# Nanobody design against NIF3 from Micavibrio

The target is NGG1p interacting factor NIF3 from an unclassified Micavibrio, possibly a single domain of the protein.

Target sequence: MQLVECYRIVTFVPNRDLEALVKAVCDSGLLDYGHYGDVLWFSSEGTGQFKPLSGANPAIGSVGQRERVAENRIEFSIVKDEAKLDELLKVVTTAHPYEEPAIHISNTRETRSAVQ

Starting nanobody (VHH): QVQLQESGGGLVQAGGSLRLSCAASGGAFSSYDMAWFRQAPGKAREFAAGITGSRGTTDYEDSVKGRFTISRDNAKNTMYLQMNSLKPEDTAVYYCAAAAVPYKRGHLREEDINYWGKGTQVTVSS

The predicted pose of the binder on its target:
């Protein structure tokens, strides 16, 4: 059993855009896990929440309200390589329907079968 | 809490013009992507025109392109639809619509919409 250093990527997308985003990320060729390719996980529909901070001046207050939207969580890993991360992030931001999607990046270790 | 109120609908002869308005309250209008949808008698409600909040990017359904112009005035929390060269097939209830999540494009689908107005009737006579 070997441990390999990876980035774990999480983002959120409306269900109607899920398949297009999954396809784009898989087509990058970066989602290998041992002897399997195109490896990712996605949820059933959940709820994202945010409040727009419009109106320019925080001291005056915000005119926005808390918004809730239906979204699916998508997770996958790539090897810990900055060039591949940059490539992957361009793929995600290009394919994602949102102007400013939330994309979370964490350092992880993943198991692999030992070479013998 | 977010309320959208349409106005400016009515009866007009073919070839004529109308300007629809949508007044928004109870939210951060400038952050919303806005759209007009329309529902002709016996038909599904369909996208007609959209405009993003961030950059003002517009999109139009092919049948209205060149005849309809969507615009917004963030200072007045109001969106407009200028409809020129009206045809009988433009007869529909027109709905103001808002999406809370900023999208890259002006084209919105019904499932993207978080807030709907009550609609205003536009009737184009031959």
């Amino acid at each position: 059993m070997q441990l390999v250093e990876c980035y774990r990527i999480v983002t959120f997308v409306p269900n109607r855009d899920l398949e297009a985003l999954v396809k784009a990320v898989c087509d990058s060729g970066l989602l290998d896990y041992g002897h399997y390719g195109d490896v990712l996980w996605f949820s059933s529909e959940g709820t994202g929440q945010f409040k727009p901070l419009s109106g320019a001046n925080p001291a005056i207050g915000s005119v926005g309200q808390r918004e809730r939207v239906a979204e699916n969580r998508i997770e996958f890993s790539i090897v810990k390589d900055e060039a591949k991360l940059d490539e992957l992030l361009k793929v995600v931001t290009t394919a994602h329907p949102y102007e400013e999607p939330a994309i979370h990046i964490s350092n992880t270790r993943e198991t692999r079968s030992a070479v013998q | 809490q977010v309320q959208l109120q349409e106005s400016g609908g009515g009866l007009v002869q073919a070839g004529g013009s109308l300007r629809l308005s949508c007044a928004a309250s109870g939210g951060a209008f400038s952050s919303y992507d806005m759209a007009w949808f329309r529902q002709a008698p016996g038909k599904a409600r369909e996208f007609a025109a959209g405009i993003t909040g961030s950059r003002g990017t517009t999109d139009y359904e092919d049948s209205v392109k060149g005849r309809f112009t969507i615009s917004r005035d963030n200072a007045k929390n109001t969106m407009y639809l200028q409809m020129n060269s009206l045809k009988p097939e433009d007869t529909a209830v027109y709905y103001c619509a808002a999406a809370a999540v900023p999208y890259k494009r002006g084209h919105l689908r019904e499932e993207d919409i978080n807030y709907w107005g009550k609609g205003t009737q536009v009737t184009v006579s031959s």

Numbering is sequential along each chain and follows no antibody scheme. The site on the target includes a loop from His96 to Glu100, the helix end just before it, helical Arg16 and Asp17, and strand residues Phe50 and Glu67 to Val69. The binder reaches it mainly through CDR3, with help from CDR1 and CDR2.

All structures and effects on binding here are computed estimates, not measurements. Each candidate modifies the best design so far, called the parent sequence.

## 1. Tyrosine in place of Arg109

In CDR3, Arg109 forms a salt bridge with target Asp17 but lies against the equally positive target Arg16. Upon this change, the complex is predicted to form more readily, and the tyrosine is carried forward. Tyr109 still rests on Arg16, which gains a salt bridge with binder Glu111. Packing there without charge repulsion probably outweighs the lost Asp17 pairing.

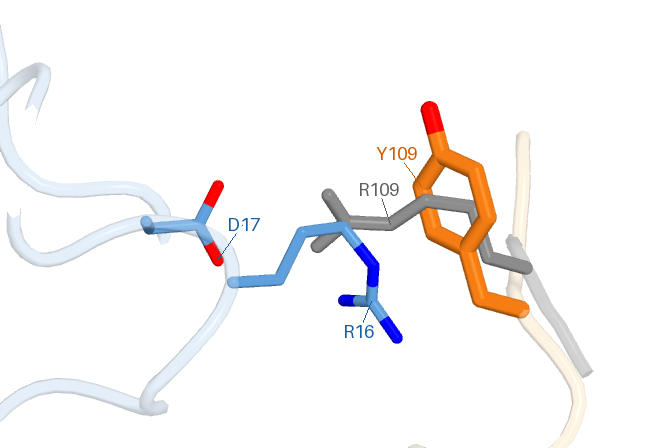
Tyrosine (orange) in place of Arg109 (gray), with target Arg16 and Asp17 (blue). The close-ups each come from a single predicted structure, whose polar contacts are dashed; only those that persist from model to model count as bonds in the text.

## 2. Lysine in place of Tyr109, aspartate in place of Glu111

Both original CDR3 residues engage target Arg16, Tyr109 by packing and Glu111 by a salt bridge. Computed for this pair: weaker binding, so the parent sequence stays. Lys109 brings positive charge back beside Arg16, and the shorter Asp111 hardly reaches it. Either change could be responsible.

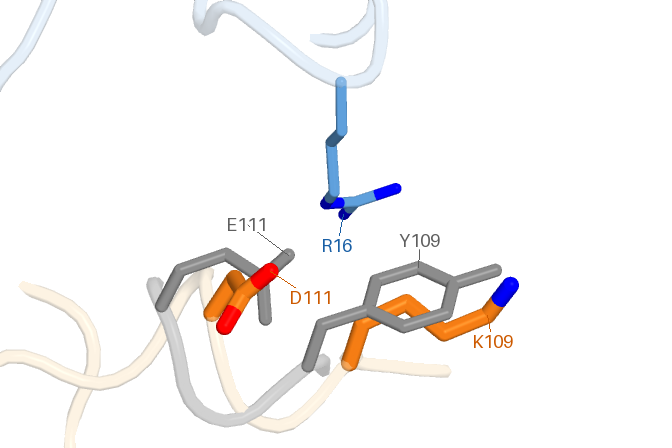
Lysine in place of Tyr109 and aspartate in place of Glu111, with target Arg16.

## 3. Arginine in place of Ala100

Ala100 of CDR3 sits against target Glu67. Where this change is made, predicted affinity falls steeply, and the candidate is dropped. The model cannot place it reliably, so its contacts are unknown. A long side chain may simply not fit, even beside an opposite charge.

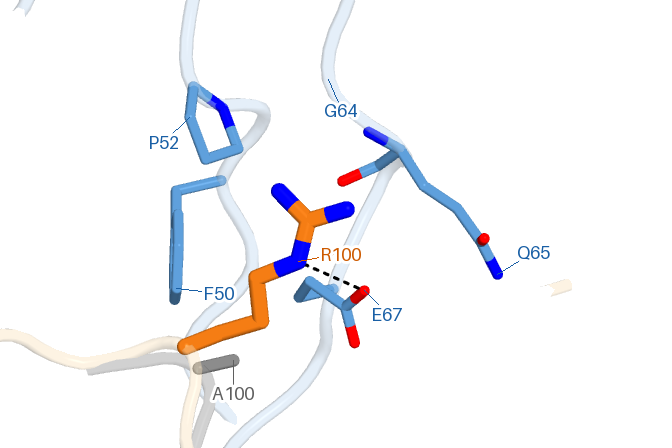
Arginine in place of Ala100, with target Phe50, Pro52, Gln65 and Glu67.

## 4. Tryptophan in place of Asn114

Asn114 of CDR3 hydrogen-bonds to the backbone of target Arg68. Swap in tryptophan and the nanobody ends up a much weaker predicted binder, so asparagine stays. No dependable binding geometry emerges. Losing the hydrogen bond and adding a bulky ring are both plausible causes.

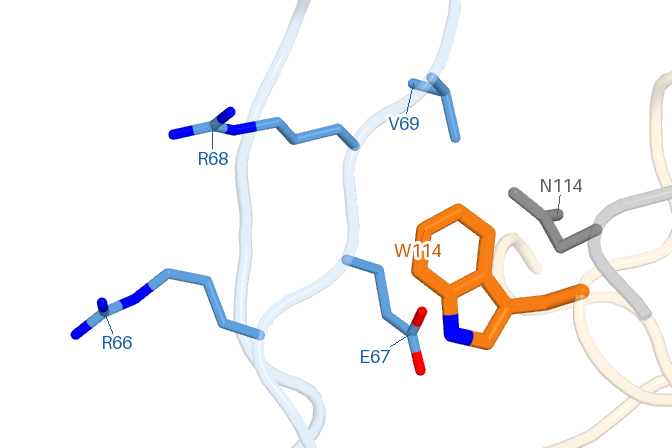
Tryptophan in place of Asn114, with target Arg66 to Val69.

## 5. Arginine in place of Ser54

The binder's Ser54, in CDR2, touches target Glu99. Versus the parent sequence, this variant is predicted to be about as good a binder, and it is not kept. Arg54 holds that contact and adds a salt bridge with target Glu100. The new pairing may only just repay the cost of desolvating and ordering a flexible side chain.

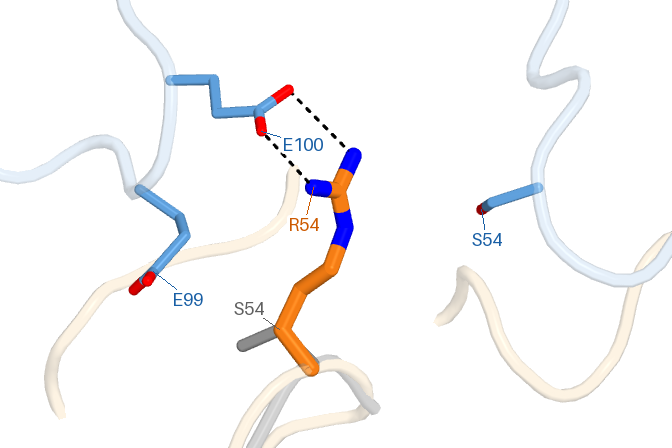
Arginine in place of binder Ser54, with the target's own Ser54, Glu99 and Glu100.

## 6. Valine in place of Tyr109

Tyr109 lies against target Arg16. With valine here, modelled binding deteriorates versus the parent sequence, which is retained. Val109 still touches Arg16, while binder Arg55 stops packing against target Glu99. Neutrality alone appears insufficient: an aromatic ring probably offers the arginine a broader, more favorable surface.

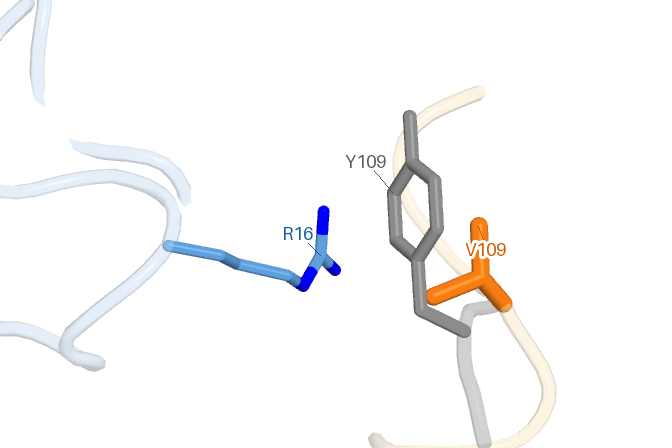
Valine in place of Tyr109, with target Arg16.

## 7. Phenylalanine in place of Tyr103

Tyr103 of CDR3 nestles against target Pro14, Pro97 and Tyr98. Upon removal of its hydroxyl, the complex is predicted to form about as readily, and tyrosine stays. Phe103 keeps the same partners, suggesting that the ring does the work. Binder Tyr115 loses its hydrogen bond to target Gln65 at no evident cost.

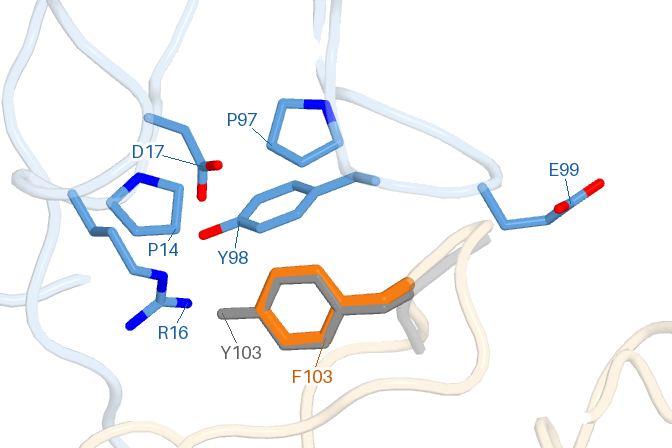
Phenylalanine in place of Tyr103, with target residues including Pro14, Pro97 and Tyr98.

## 8. Isoleucine in place of both Ser54 and Val101

Binder Ser54 touches target Glu99, while Val101 of CDR3 meets target Phe50, Val69 and Tyr98. Computed for the two changes: tighter binding, and both enter the parent sequence. Each isoleucine keeps its predecessor's partners. Ile101 may fill the hydrophobic patch more fully, but its contribution cannot be separated from that of Ile54.

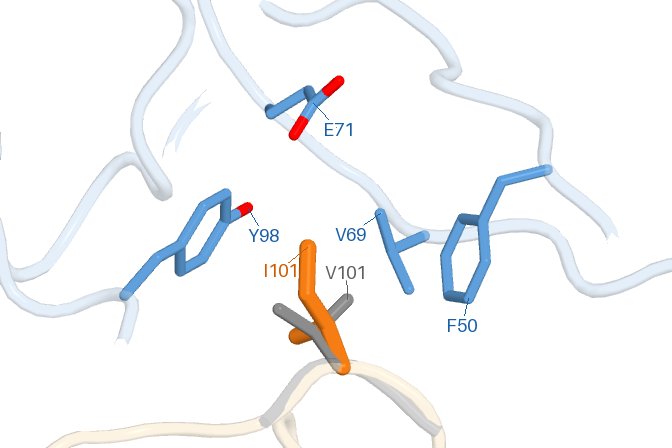
Isoleucine in place of Val101, with target Phe50, Val69, Glu71 and Tyr98.

## 9. Serine in place of Lys104

Lys104 of CDR3 hydrogen-bonds to the backbone of target Thr93, Thr94 and His96. It also pairs main chains with target Pro97 and leans on Pro97 and Tyr98. Where serine takes over, predicted affinity drops sharply, so lysine stays.

Ser104 pairs with the backbone of target Glu99 instead, and the binder shifts, losing contacts with target Pro14 and Arg68 while CDR1 gains others. The lysine's positive tip probably anchors CDR3 by capping carbonyls at the helix end, beyond the reach of serine.

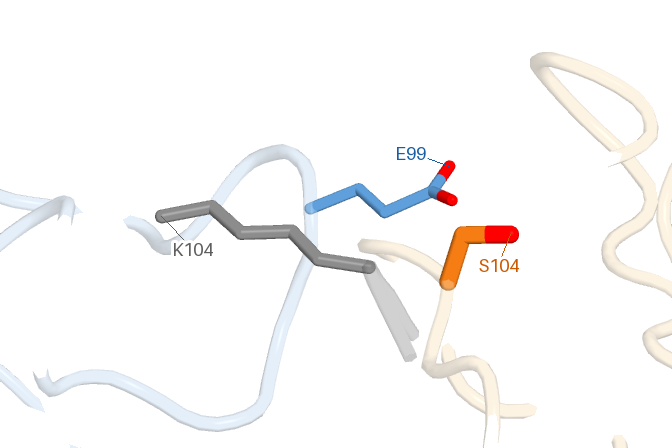
Serine in place of Lys104, with target Glu99 and the old binder laid onto the new pose.

## 10. Phenylalanine in place of Arg105

Arg105 of CDR3 forms a salt bridge with target Asp17, close to the like charge of target Arg16. Swap in phenylalanine and the design ends up a weaker predicted binder, which is set aside. Phe105 finds no lasting contact. The lost salt bridge or a large ring left without a partner could explain this.

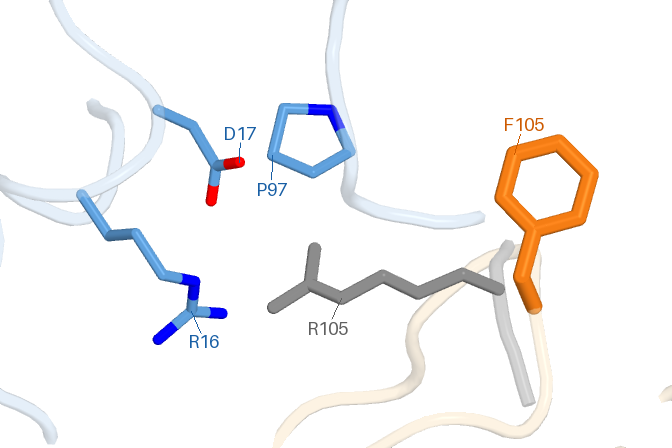
Phenylalanine in place of Arg105, with target Arg16, Asp17 and Pro97.

## 11. Arginine in place of Tyr109

This change restores the starting residue where tyrosine rests on target Arg16. Versus the parent sequence, the variant is predicted to be the weaker binder, so Tyr109 remains. Arg109 regains target Asp17 but again sets like charges together, and the salt bridge from binder Glu111 to Arg16 disappears, along with contacts to target Pro14 and Arg68. This supports the reading of candidate 1.

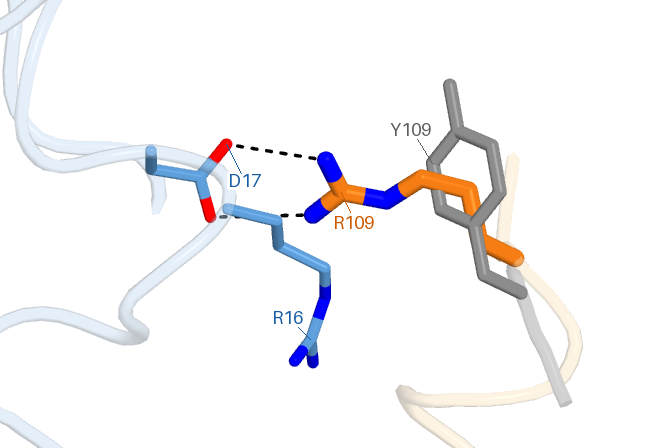
Arginine in place of Tyr109, with target Arg16 and Asp17.

## 12. Aspartate in place of Ala28

Ala28 of CDR1 touches target Pro52. With aspartate here, modelled binding holds roughly steady, and the parent sequence is unchanged. Asp28 meets target Ile60 instead, while binder Tyr32 picks up Pro52. These contacts seem to be interchangeable at little cost.

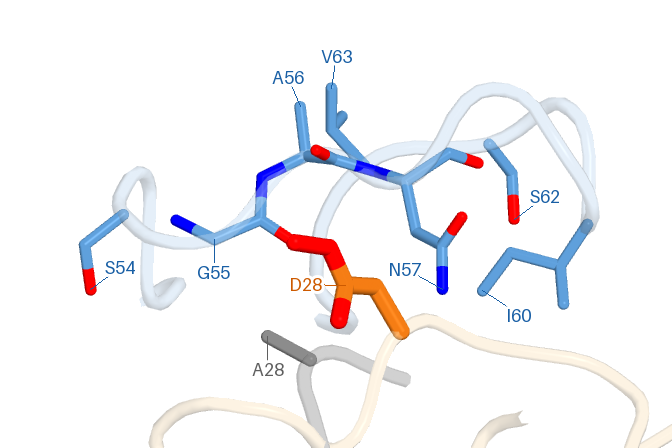
Aspartate in place of Ala28, with target residues including Asn57, Ile60 and Val63.

## 13. Serine in place of Arg105

Arg105 pairs with target Asp17 near target Arg16. Upon the change to serine, the complex is expected to form about as readily, and arginine stays. Like Phe105, Ser105 has no stable partner. The salt bridge thus seems to bring little net benefit, perhaps offset by repulsion from Arg16, and phenylalanine's penalty more likely reflects its bulk or hydrophobicity.

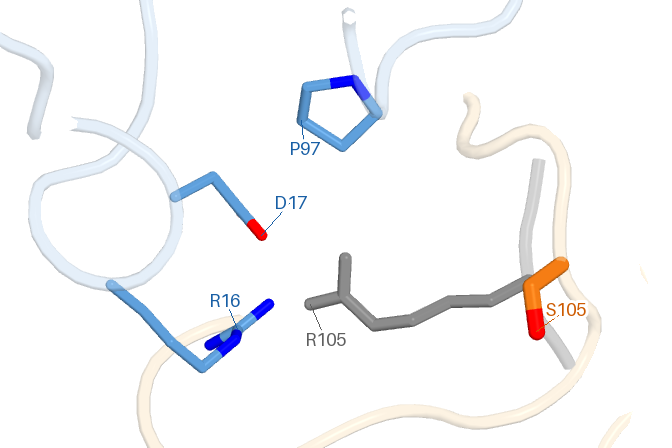
Serine in place of Arg105, with target Arg16, Asp17 and Pro97.

## 14. Lysine in place of Arg55, tyrosine in place of Arg105

Arg55 of CDR2 forms a salt bridge with target Glu99, as Arg105 does with target Asp17. Computed for this combination: weaker binding, and neither change is kept. Lys55 preserves its bridge, Tyr105 makes no persistent contact, and binder Tyr103 leaves target Pro14. A penalty for the ring would match candidate 10, though the lysine may also contribute.

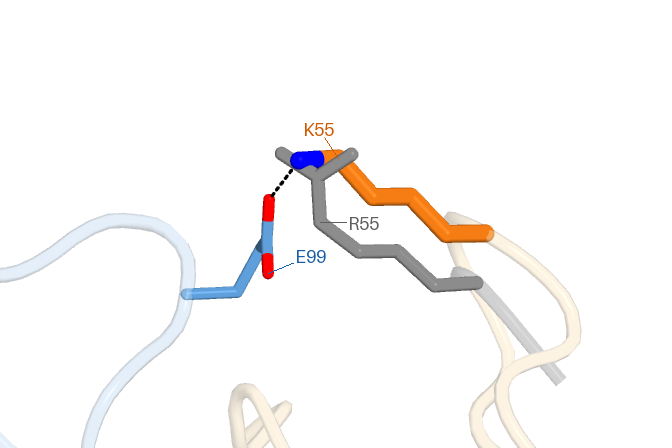
Lysine in place of Arg55, with target Glu99.

## 15. Serine in place of Gly53

Gly53 of CDR2 has no consistent contact with the target. Where this change is made, predicted affinity climbs, and serine joins the parent sequence. Ser53 has no steady partner either, so its own contacts do not explain the gain. Binder Ser31 now touches target Pro52 and binder Lys104 touches target Glu99, possibly because a less flexible CDR2 settles the neighboring loops.

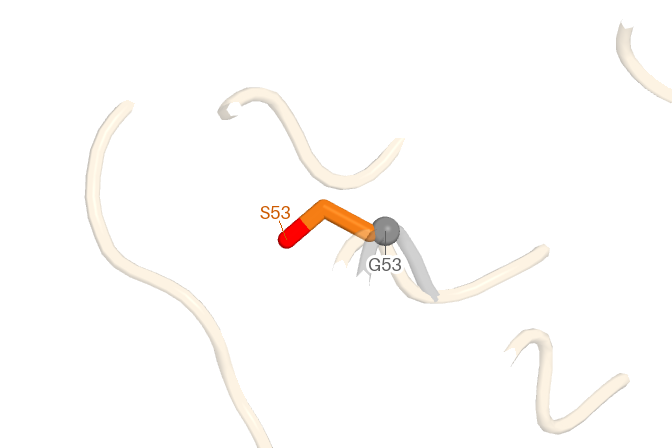
Serine in place of Gly53, with no target residue near enough to be drawn.

## 16. Valine in place of Ile54, histidine in place of Pro102

Ile54 lies against target Glu99 and Glu100, and Pro102 of CDR3 shares a main-chain hydrogen bond with Glu99. Swap in both and the nanobody ends up a far weaker predicted binder, so neither is adopted. His102 keeps the bond, but Val54 loses Glu100, and CDR3 gives up contacts with target Pro14 and Asp17. Losing proline's rigidity may distort CDR3, although neither change is tested alone.

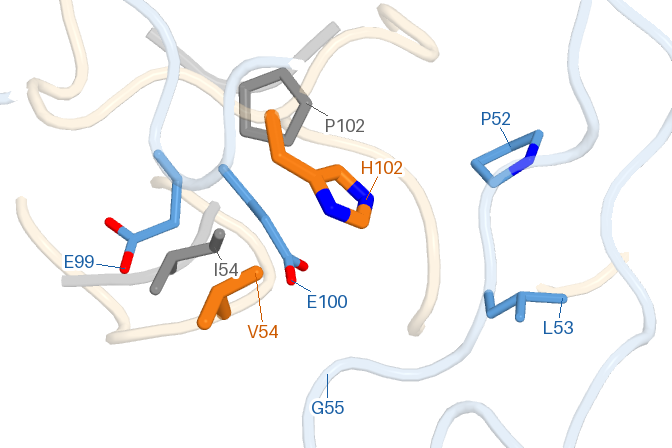
Histidine in place of Pro102 and valine in place of Ile54, with target Pro52, Leu53, Glu99 and Glu100.

## 17. Valine in place of Lys104

The side chain of Lys104 reaches the backbone of target Thr93, Thr94 and His96. Versus the parent sequence, the valine variant is predicted to be much the weaker binder and is discarded. Val104 retains the main-chain bond to target Pro97 but loses those at the helix end. Together with candidate 9, this points to the lysine's reach and charged tip as the important features.

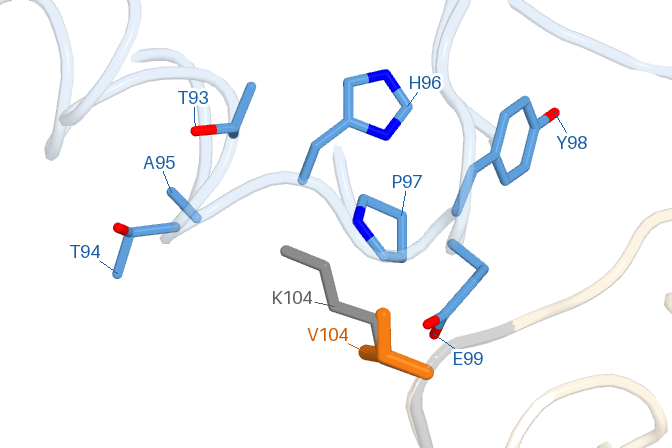
Valine in place of Lys104, with target Thr93 to Glu99.

## 18. Leucine in place of Ala100

Ala100 rests against target Glu67. With leucine here, modelled binding deteriorates severely versus the parent sequence, and alanine stays. Leu100 touches target Phe50 as well, but hydrogen bonds from binder Tyr32 to Glu67 and binder Asn114 to target Arg68 are lost. As with arginine, extra bulk probably pushes neighbors out of position.

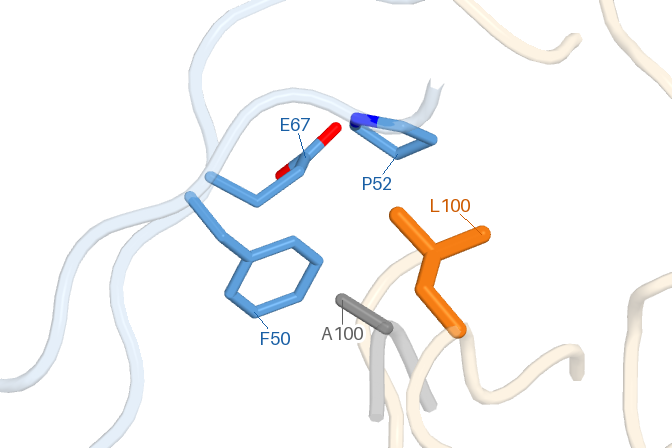
Leucine in place of Ala100, with target Phe50, Pro52 and Glu67.

## The final design

Candidate 15 is the best overall, carrying Ser53, Ile54, Ile101 and Tyr109. It is predicted to bind far better than the starting nanobody, and its interface is modelled with confidence.

Final sequence: QVQLQESGGGLVQAGGSLRLSCAASGGAFSSYDMAWFRQAPGKAREFAAGITSIRGTTDYEDSVKGRFTISRDNAKNTMYLQMNSLKPEDTAVYYCAAAAIPYKRGHLYEEDINYWGKGTQVTVSS

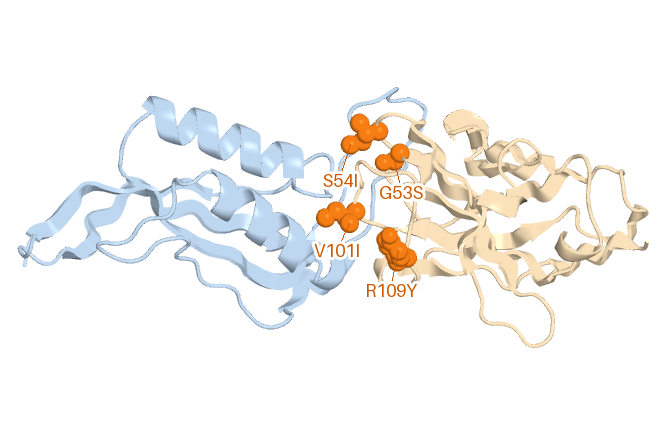
The final complex, with the target pale blue, the binder pale orange and side chains that differ from the start as orange spheres.

## What this target wants from a binder

The predictions favor an interface carried by CDR3, with lysine at binder position 104 bonding to the target's helix end and a small residue at 100 beside target Glu67. They prefer a neutral aromatic at 109 against target Arg16, with binder Glu111 supplying the opposite charge. Tyrosine or phenylalanine serves at 103, and asparagine at 114 suits the backbone of target Arg68.

Isoleucines at binder positions 54 and 101 are favored as a pair, the first against target Glu99 and Glu100 and the second on the patch of Phe50, Val69 and Tyr98. In the binder, serine is preferred to glycine at 53, and Pro102 and Arg55 are prudent to keep, though neither is tested alone.

The changes to avoid are bulk at 100 or 114, a short side chain at 104, positive charge or valine at 109, and an aromatic ring at 105. An extra salt bridge is no guarantee of progress, since those from arginine at 54, 105 and 109 bring no net predicted advantage.